A proline on a helix, surrounded by valine and isoleucine side chains, marked the binding site on FlbD, a flagellar protein from Bacillota. Alongside ran a strand carrying both isoleucines and glutamates. The binder was a nanobody of 125 residues. All structures and outcomes described here were model predictions, and none came from experiment.

Target sequence: MITVHRLNGEEFLINPHLIEIIEAAPDTTISLVTGRKLIVKTPVPDIIAQIIEYRRLIGNRNFSEYEGTNKV

Starting nanobody: QVQLVESGGGSVQAGGSLRLSCAASGNVSSLLVMGWFRQGPGKEREGVASIIKQLDYEYYTDSVKGRFTISQDNAKNTIYLQMNSLKPEDTAMYFCAGAKKFHIDAMRPEHYDYWGRGTQVTVSS

Predicted complex (target, then binder):
């Protein structure tokens, strides 16, 4: 699960499997595969980092096109 | 707008190496993801490697893992593709691409906003 904050500061969780697009425009907009858009104050890089960590924890079997390495 | 210019293509024998460069100019701070794509004769454009710039996170298509390395130089607004152990199957036009949005499927060409003109890589047996 990905943790984000609404513009009013309310914390909520998003199923990372539903996320298709993340962009700043100017607030962070998360586009879901359902067509729904969520506007949050969580910065774009923070959301992407959580998605990458989630994919790493579950292995790559569900995201074969996204096998990557994080260089430190 | 962002302009992307590739260089470093050429002809090599199988087993050889090439290093591609892609220099970005214009509003480069808007780029979230950059990557390399290739298109062989009569084939569709396919993803090779991508990098999420702020995270320095890289990923590769299976056929190039262990042979190709994507990297970036933030001071020069440039990404590279180091191609080692080249095979005739790697022969293609190689394109640099950039996106302002993160798409979960970053190996799809339709998810990129900016494209270079391409540089030819030819690998002879």
């Amino acid at each position: 699960m990905i943790t984000v904050h609404r513009l009013n500061g309310e914390e909520f969780l998003i199923n990372p499997h539903l996320i298709e697009i993340i962009e700043a425009a100017p607030d962070t907009t998360i586009s879901l595969v359902t067509g729904r858009k969520l506007i949050v104050k969580t910065p774009v890089p923070d959301i992407i980092a959580q998605i990458i960590e989630y994919r790493r924890l579950i292995g790559n079997r569900n995201f074969s096109e996204y096998e990557g390495t994080n260089k430190v | 707008q962002v302009q992307l210019v590739e260089s470093g293509g050429g002809s090599v024998q199988a087993g050889g190496s090439l290093r591609l460069s892609c220099a970005a100019s214009g509003n480069v701070s808007s780029l979230l993801v950059m990557g390399w794509f290739r298109q062989g004769p009569g084939k569709e454009r396919e993803g090779v490697a991508s990098i999420i710039k702020q995270l320095d996170y890289e990923y590769y298509t299976d056929s190039v893992k262990g042979r190709f390395t994507i990297s970036q130089d933030n001071a020069k607004n440039t990404i590279y593709l180091q191609m080692n152990s080249l095979k005739p199957e790697d022969t293609a036009m190689y394109f640099c691409a950039g996106a302002k949005k993160f798409h979960i499927d970053a190996m799809r060409p339709e998810h990129y906003d900016y494209w270079g003109r391409g540089t030819q890589v030819t690998v002879s047996s």

Residues were numbered sequentially along each chain, not by an antibody scheme. In the starting model, the binder's CDR1 and CDR2 loops met the helix at target Val44, Pro45, Ile48, Ala49 and Ile52, and CDR2 also reached the C-terminal tail. CDR3 lay along target Glu20 to Glu23. Each mutant was made from the best design so far, called the reference, and compared with it. Mutated positions always belong to the binder.

## Mutant 1

Ile104Phe replaced a CDR3 residue that contacted target Phe63 and Tyr66 and formed a backbone hydrogen bond with target Glu20. In silico, the mutation lowered affinity. No reliable binding pose emerged, possibly because a rigid ring fitted poorly where an aliphatic chain had been.

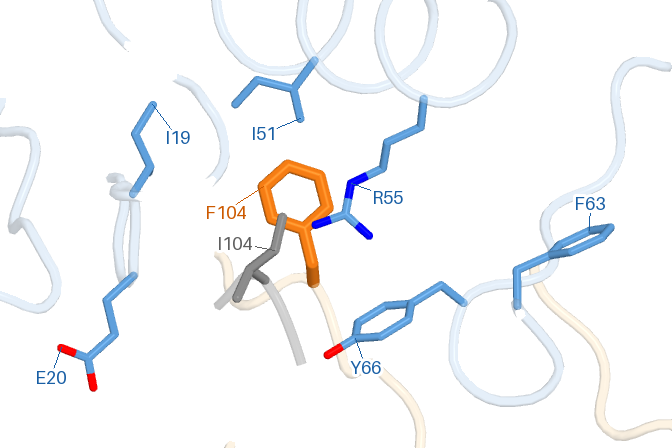
Ile104Phe, with the old side chain in gray, the new one in orange, and target residues including Glu20, Phe63 and Tyr66 in blue. Here and below, any dashes link polar atoms that lie close in one sampled model; the discussion ignores those that don't recur across predictions.

## Mutant 2

Leu55Gly, Asp56Ile and Lys101Tyr were combined. In CDR2, Leu55 had rested on target Ile48 and Ala49, while Asp56 grazed target Asn70. In CDR3, Lys101 had contacted target Ile21 and formed a salt bridge with Glu23. The changes seemed to hurt predicted binding severely. The pose became uncertain, and the loss of either hydrophobic cover or the charge pair could have contributed.

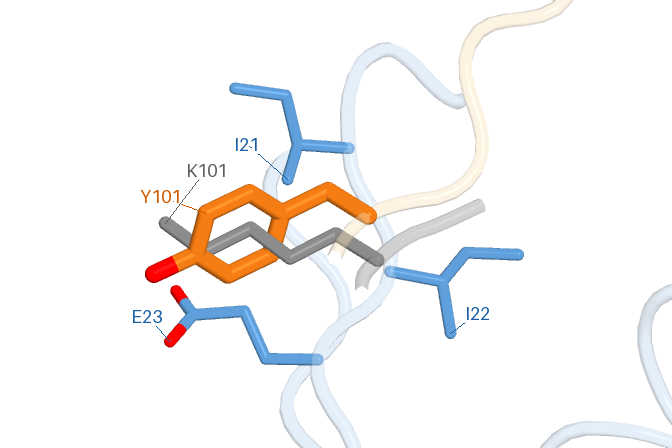
Lys101Tyr beside target Ile21, Ile22 and Glu23.

## Mutant 3

Phe102Glu and Asp105Val altered CDR3. Phe102 had packed against target Ile22 and Ile48, pairing its backbone with Ile22, and Asp105 had touched target Tyr66. Together, the mutations gave a badly compromised predicted affinity. No dependable pose was found. Burying a carboxylate among isoleucines would be costly, although Asp105Val may have shared responsibility.

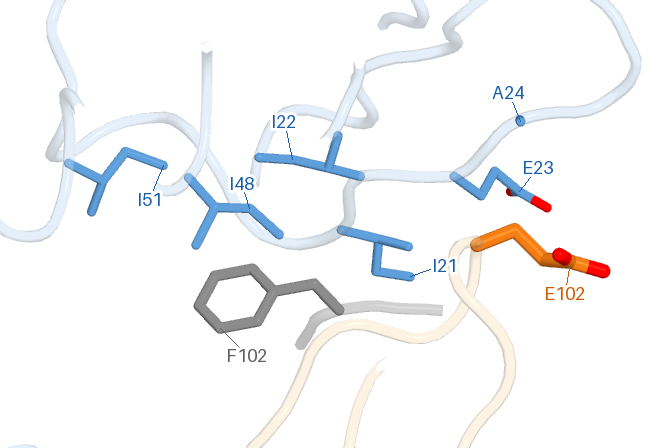
Phe102Glu, laid onto the earlier design's pose, with target Ile22, Ile48 and Ile51.

## Mutant 4

Gln54Glu and Asp56Ser changed CDR2 residues that had leaned on target Pro45 and brushed target Asn70, respectively. The mutant was predicted to bind about as avidly as before. Glu54 only skimmed Pro45, Ser56 lightly touched target Thr69 and Lys71, and binder His103 gained packing and a hydrogen bond with target Glu20. Both mutated positions appeared peripheral, and the reference was kept.

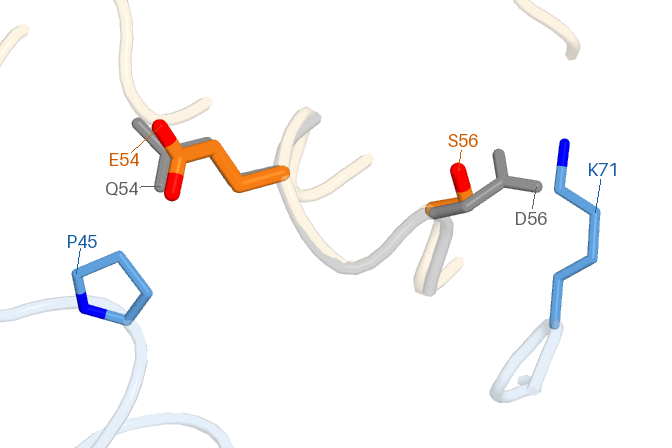
Asp56Ser and Gln54Glu with target Pro45 and Lys71.

## Mutant 5

Tyr59Leu replaced a CDR2 residue in marginal contact with target Glu67 and Gly68, and Phe102His replaced the ring against target Ile22 and Ile48. Predicted binding was far worse than that of the reference. The complex could not be modelled with confidence. A smaller, more polar ring may have suited the isoleucines poorly, but its effect was not isolated.

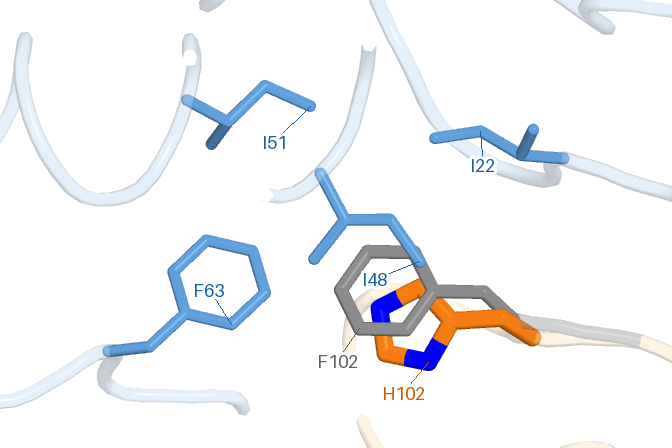
Phe102His among target Ile22, Ile48, Ile51 and Phe63.

## Mutant 6

Lys53Arg in CDR2 accompanied His103Tyr and Asp105Arg in CDR3. Lys53 had no persistent target contact, His103 lay on target Ile21, and Asp105 met target Tyr66. The set was predicted to be roughly affinity-neutral and was not retained. Arg53 remained uninvolved, Tyr103 still covered Ile21, and Arg105 grazed target Glu65 and Tyr66. Binder Ile104 gained contact with target Glu20 and Ile51. One ring apparently substituted for another at 103, and the charge at 105 seemed unimportant.

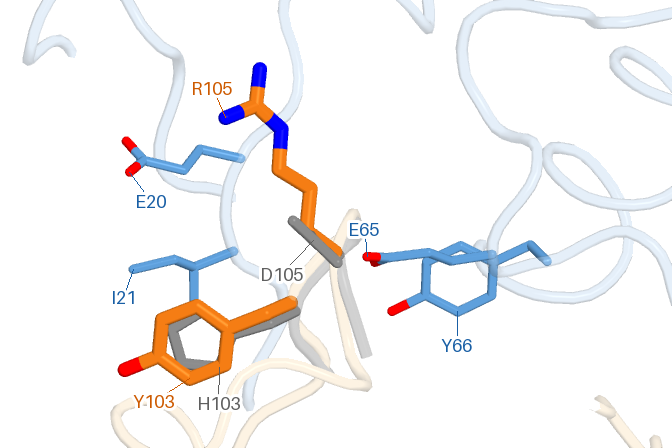
Asp105Arg and His103Tyr with target Glu20, Ile21, Glu65 and Tyr66.

## Mutant 7

Gln54Ala shortened the side chain resting on target Pro45. In silico, the mutation left affinity essentially unaltered. Alanine still reached the proline, suggesting that the glutamine amide added little. The reference stayed in place.

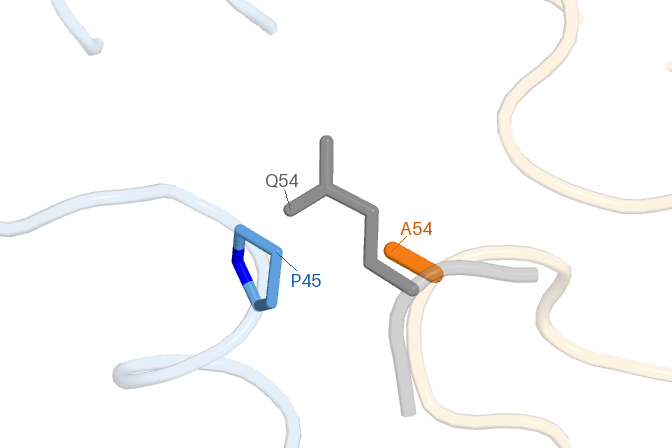
Gln54Ala next to target Pro45.

## Mutant 8

Tyr57Gly removed a CDR2 side chain that contacted target Ile52, Gly68, Thr69 and Asn70 and hydrogen-bonded to the Gly68 backbone. The change seemed to hurt predicted binding. No well-defined pose remained, plausibly because glycine left the helix uncovered and made the loop more flexible.

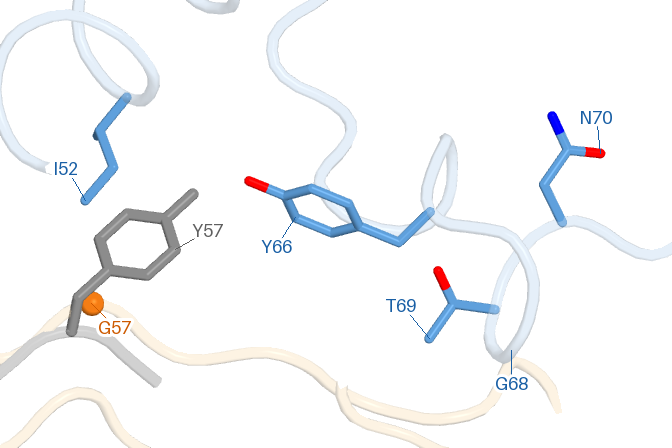
Tyr57Gly with target Ile52, Gly68, Thr69 and Asn70.

## Mutant 9

Tyr57Ser and Phe102Met replaced the rings that lay on target Ile52 and the tail, and on target Ile22 and Ile48, respectively. Introduced together, they sharply reduced computed affinity. The binder could not be placed reliably. Serine, like glycine, was probably too small at 57, and methionine lacked the flat face of phenylalanine, but their shares were unresolved.

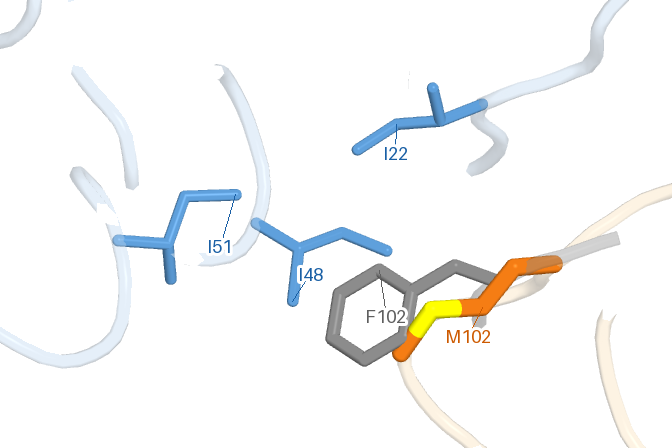
Phe102Met with target Ile22, Ile48 and Ile51.

## Mutant 10

Leu32Asp changed the CDR1 residue on target Val44. Glu58His changed a CDR2 residue that touched target Lys71 and paired its backbone with target Thr69. With both, the binder was expected to bind much less avidly. Its pose was unresolved. Placing a charge against valine offered one explanation, though the histidine could also have mattered.

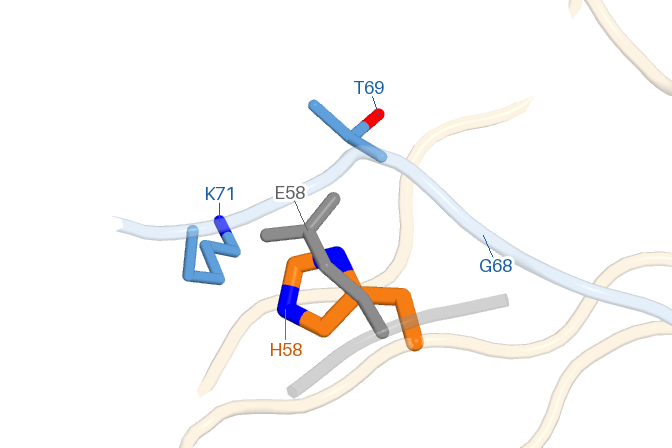
Glu58His near target Gly68, Thr69 and Lys71.

## Mutant 11

Glu58Ser, Phe102Asn and Asp105Phe were introduced together. The original residues had met the target at Thr69 and Lys71, at Ile22 and Ile48, and at Tyr66, respectively. Modelled binding fell far below that of the reference, and no convincing pose was obtained. A small polar amide at 102 probably left the isoleucines poorly covered, although the other mutations confounded this reading.

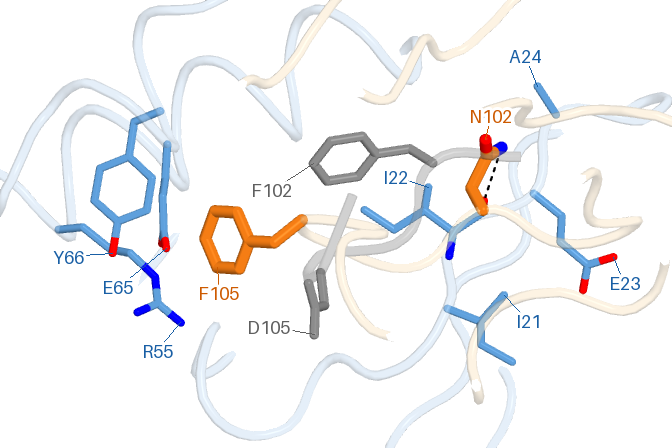
Phe102Asn and Asp105Phe with target Ile21, Ile22, Arg55 and Tyr66.

## Mutant 12

Leu32Ala, Glu58Gln and His103Asn affected all three loops. Leu32 had covered target Val44, Glu58 had adjoined target Thr69 and Lys71, and His103 had covered target Ile21. The combination was predicted to be strongly affinity-reducing. It yielded no trustworthy pose. Smaller side chains at 32 and 103 may have weakened hydrophobic packing, but no single cause was established.

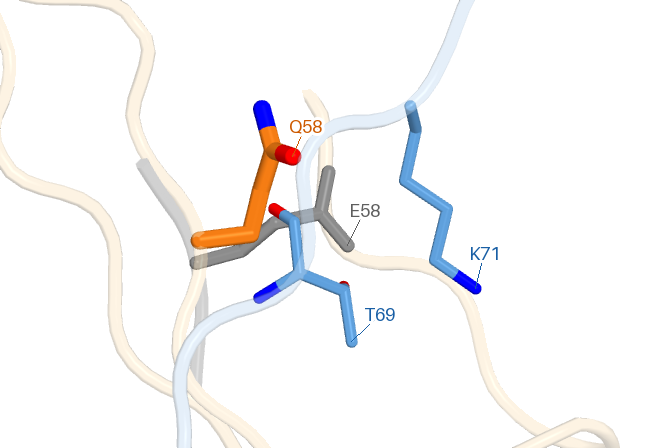
Glu58Gln beside target Thr69 and Lys71.

## Mutant 13

Ile52Val, Tyr57His and Phe102Tyr were combined. Binder Ile52 had touched target Ile48, Tyr57 had spanned target Ile52 and the tail, and Phe102 had contacted target Ile22 and Ile48. In silico, the mutations raised affinity, and this mutant became the reference.

The pose shifted. Val52 stayed on Ile48, and Tyr102 preserved the packing and backbone pairing of phenylalanine. His57 kept target Ile52 but exchanged the earlier tail contacts for target Val72. Retaining rings at 57 and 102 may have allowed a better fit, though no individual mutation could be credited.

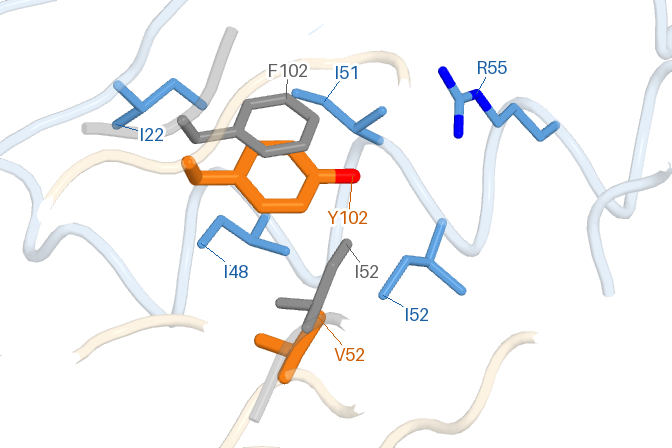
Phe102Tyr and Ile52Val with target Ile22, Ile48, Ile51 and Ile52.

## Mutant 14

Glu58Pro and Ile104Met came next. In the new reference, Glu58 only grazed target Val72, while Ile104 packed against target Arg55 and Phe63 and hydrogen-bonded through its backbone to Arg55 and Glu20. The changes seemed to help predicted binding, and both were carried forward.

Met104 kept the Glu20 backbone bond and now packed against target Ile19, Glu20 and Ile51. Pro58 made no lasting contact, and binder His57 released Val72. Flexible methionine may have settled between strand and helix better than isoleucine or phenylalanine, while proline may have stiffened CDR2. Their effects were not separated.

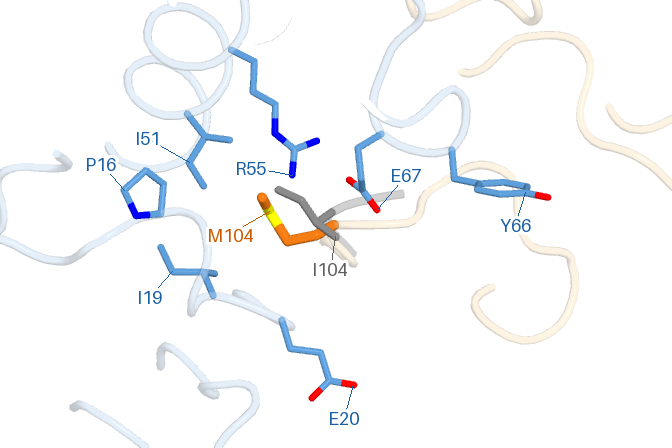
Ile104Met with target Ile19, Glu20, Ile51 and Arg55.

## Mutant 15

Ala106Asn changed a CDR3 residue with no stable target contact. Introduced into the binder, it improved predicted affinity and joined the reference. The pose shifted, yet Asn106 made no consistent contact either, so the contacts did not explain the gain.

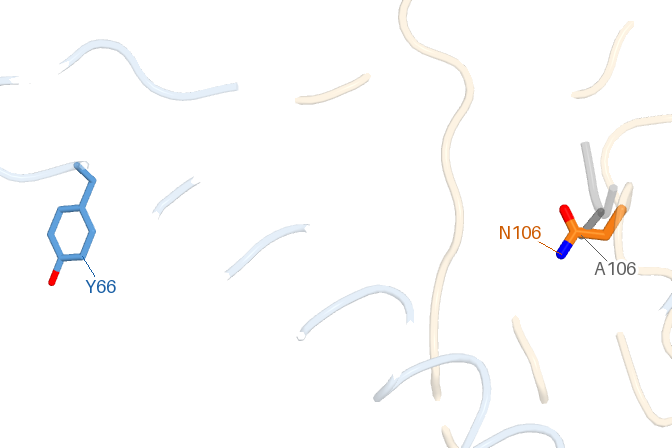
Ala106Asn with target Tyr66.

## Mutant 16

Leu55Trp enlarged the residue on target Ile48 and Ala49, and Met104Arg replaced the residue on target Ile19, Glu20 and Ile51. The mutant was predicted to bind far less avidly and was not kept.

In a shifted pose, Trp55 additionally reached target Pro45 and Ile52, and binder Tyr59 met target Arg55, but binder Val52 lost target Ile48. Arg104 retained the Glu20 backbone bond, hydrogen-bonded to the target His17 backbone, and traded Ile19 and Ile51 for target Val33 and Phe63. The bulky indole may have displaced its neighbor, or the charged arginine may have avoided the hydrophobic patch. The new contacts evidently did not compensate.

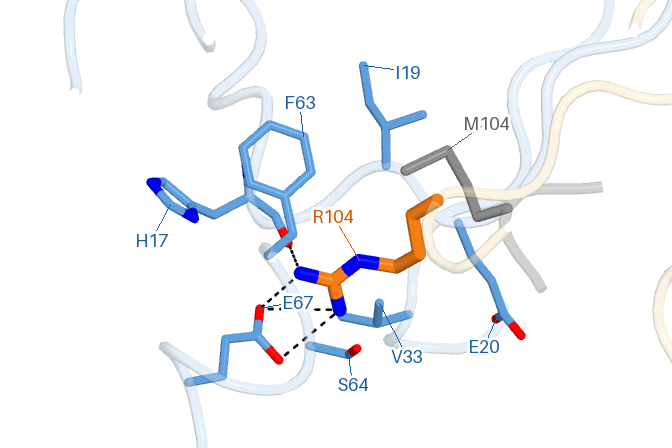
Met104Arg with target His17, Glu20, Val33 and Phe63.

## Final design and target preferences

Mutant 15 was the best design overall, carrying Ile52Val, Tyr57His, Glu58Pro, Phe102Tyr, Ile104Met and Ala106Asn. Its interface was modelled with confidence, and its predicted binding was far better than that of the starting nanobody.

Final nanobody: QVQLVESGGGSVQAGGSLRLSCAASGNVSSLLVMGWFRQGPGKEREGVASIVKQLDHPYYTDSVKGRFTISQDNAKNTIYLQMNSLKPEDTAMYFCAGAKKYHMDNMRPEHYDYWGRGTQVTVSS

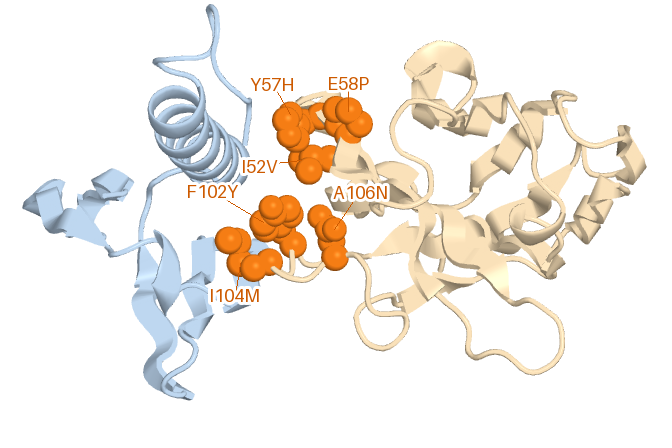
The final complex, with the target in pale blue, the binder in pale orange, and side chains differing from the start as orange spheres.

The predictions favored a largely hydrophobic interface spanning the target's helix and strand. On the helix, they favored aliphatic residues at binder positions 32, 52 and 55, covering target Val44, Ile48 and Ala49, and a ring at binder 57 against target Ile52. Binder position 54, on target Pro45, tolerated several side chains. Contacts with the target's tail appeared dispensable.

On the strand, the favored CDR3 paired its backbone with target Glu20 and Ile22. It placed tyrosine or phenylalanine at 102 against target Ile22 and Ile48, and flexible, nonpolar methionine at 104 against target Ile19 and Ile51. Binder Lys101 lay along target Ile21 and Glu23, while binder His103 covered Ile21 and hydrogen-bonded to Glu20.

The predictions disfavored glycine at 57 and phenylalanine at 104, each tested alone. Less certainly, because they arose only in combinations, they argued against serine at 57, aspartate or alanine at 32, glycine or tryptophan at 55, tyrosine at 101, glutamate, asparagine, histidine or methionine at 102, asparagine at 103, and arginine at 104.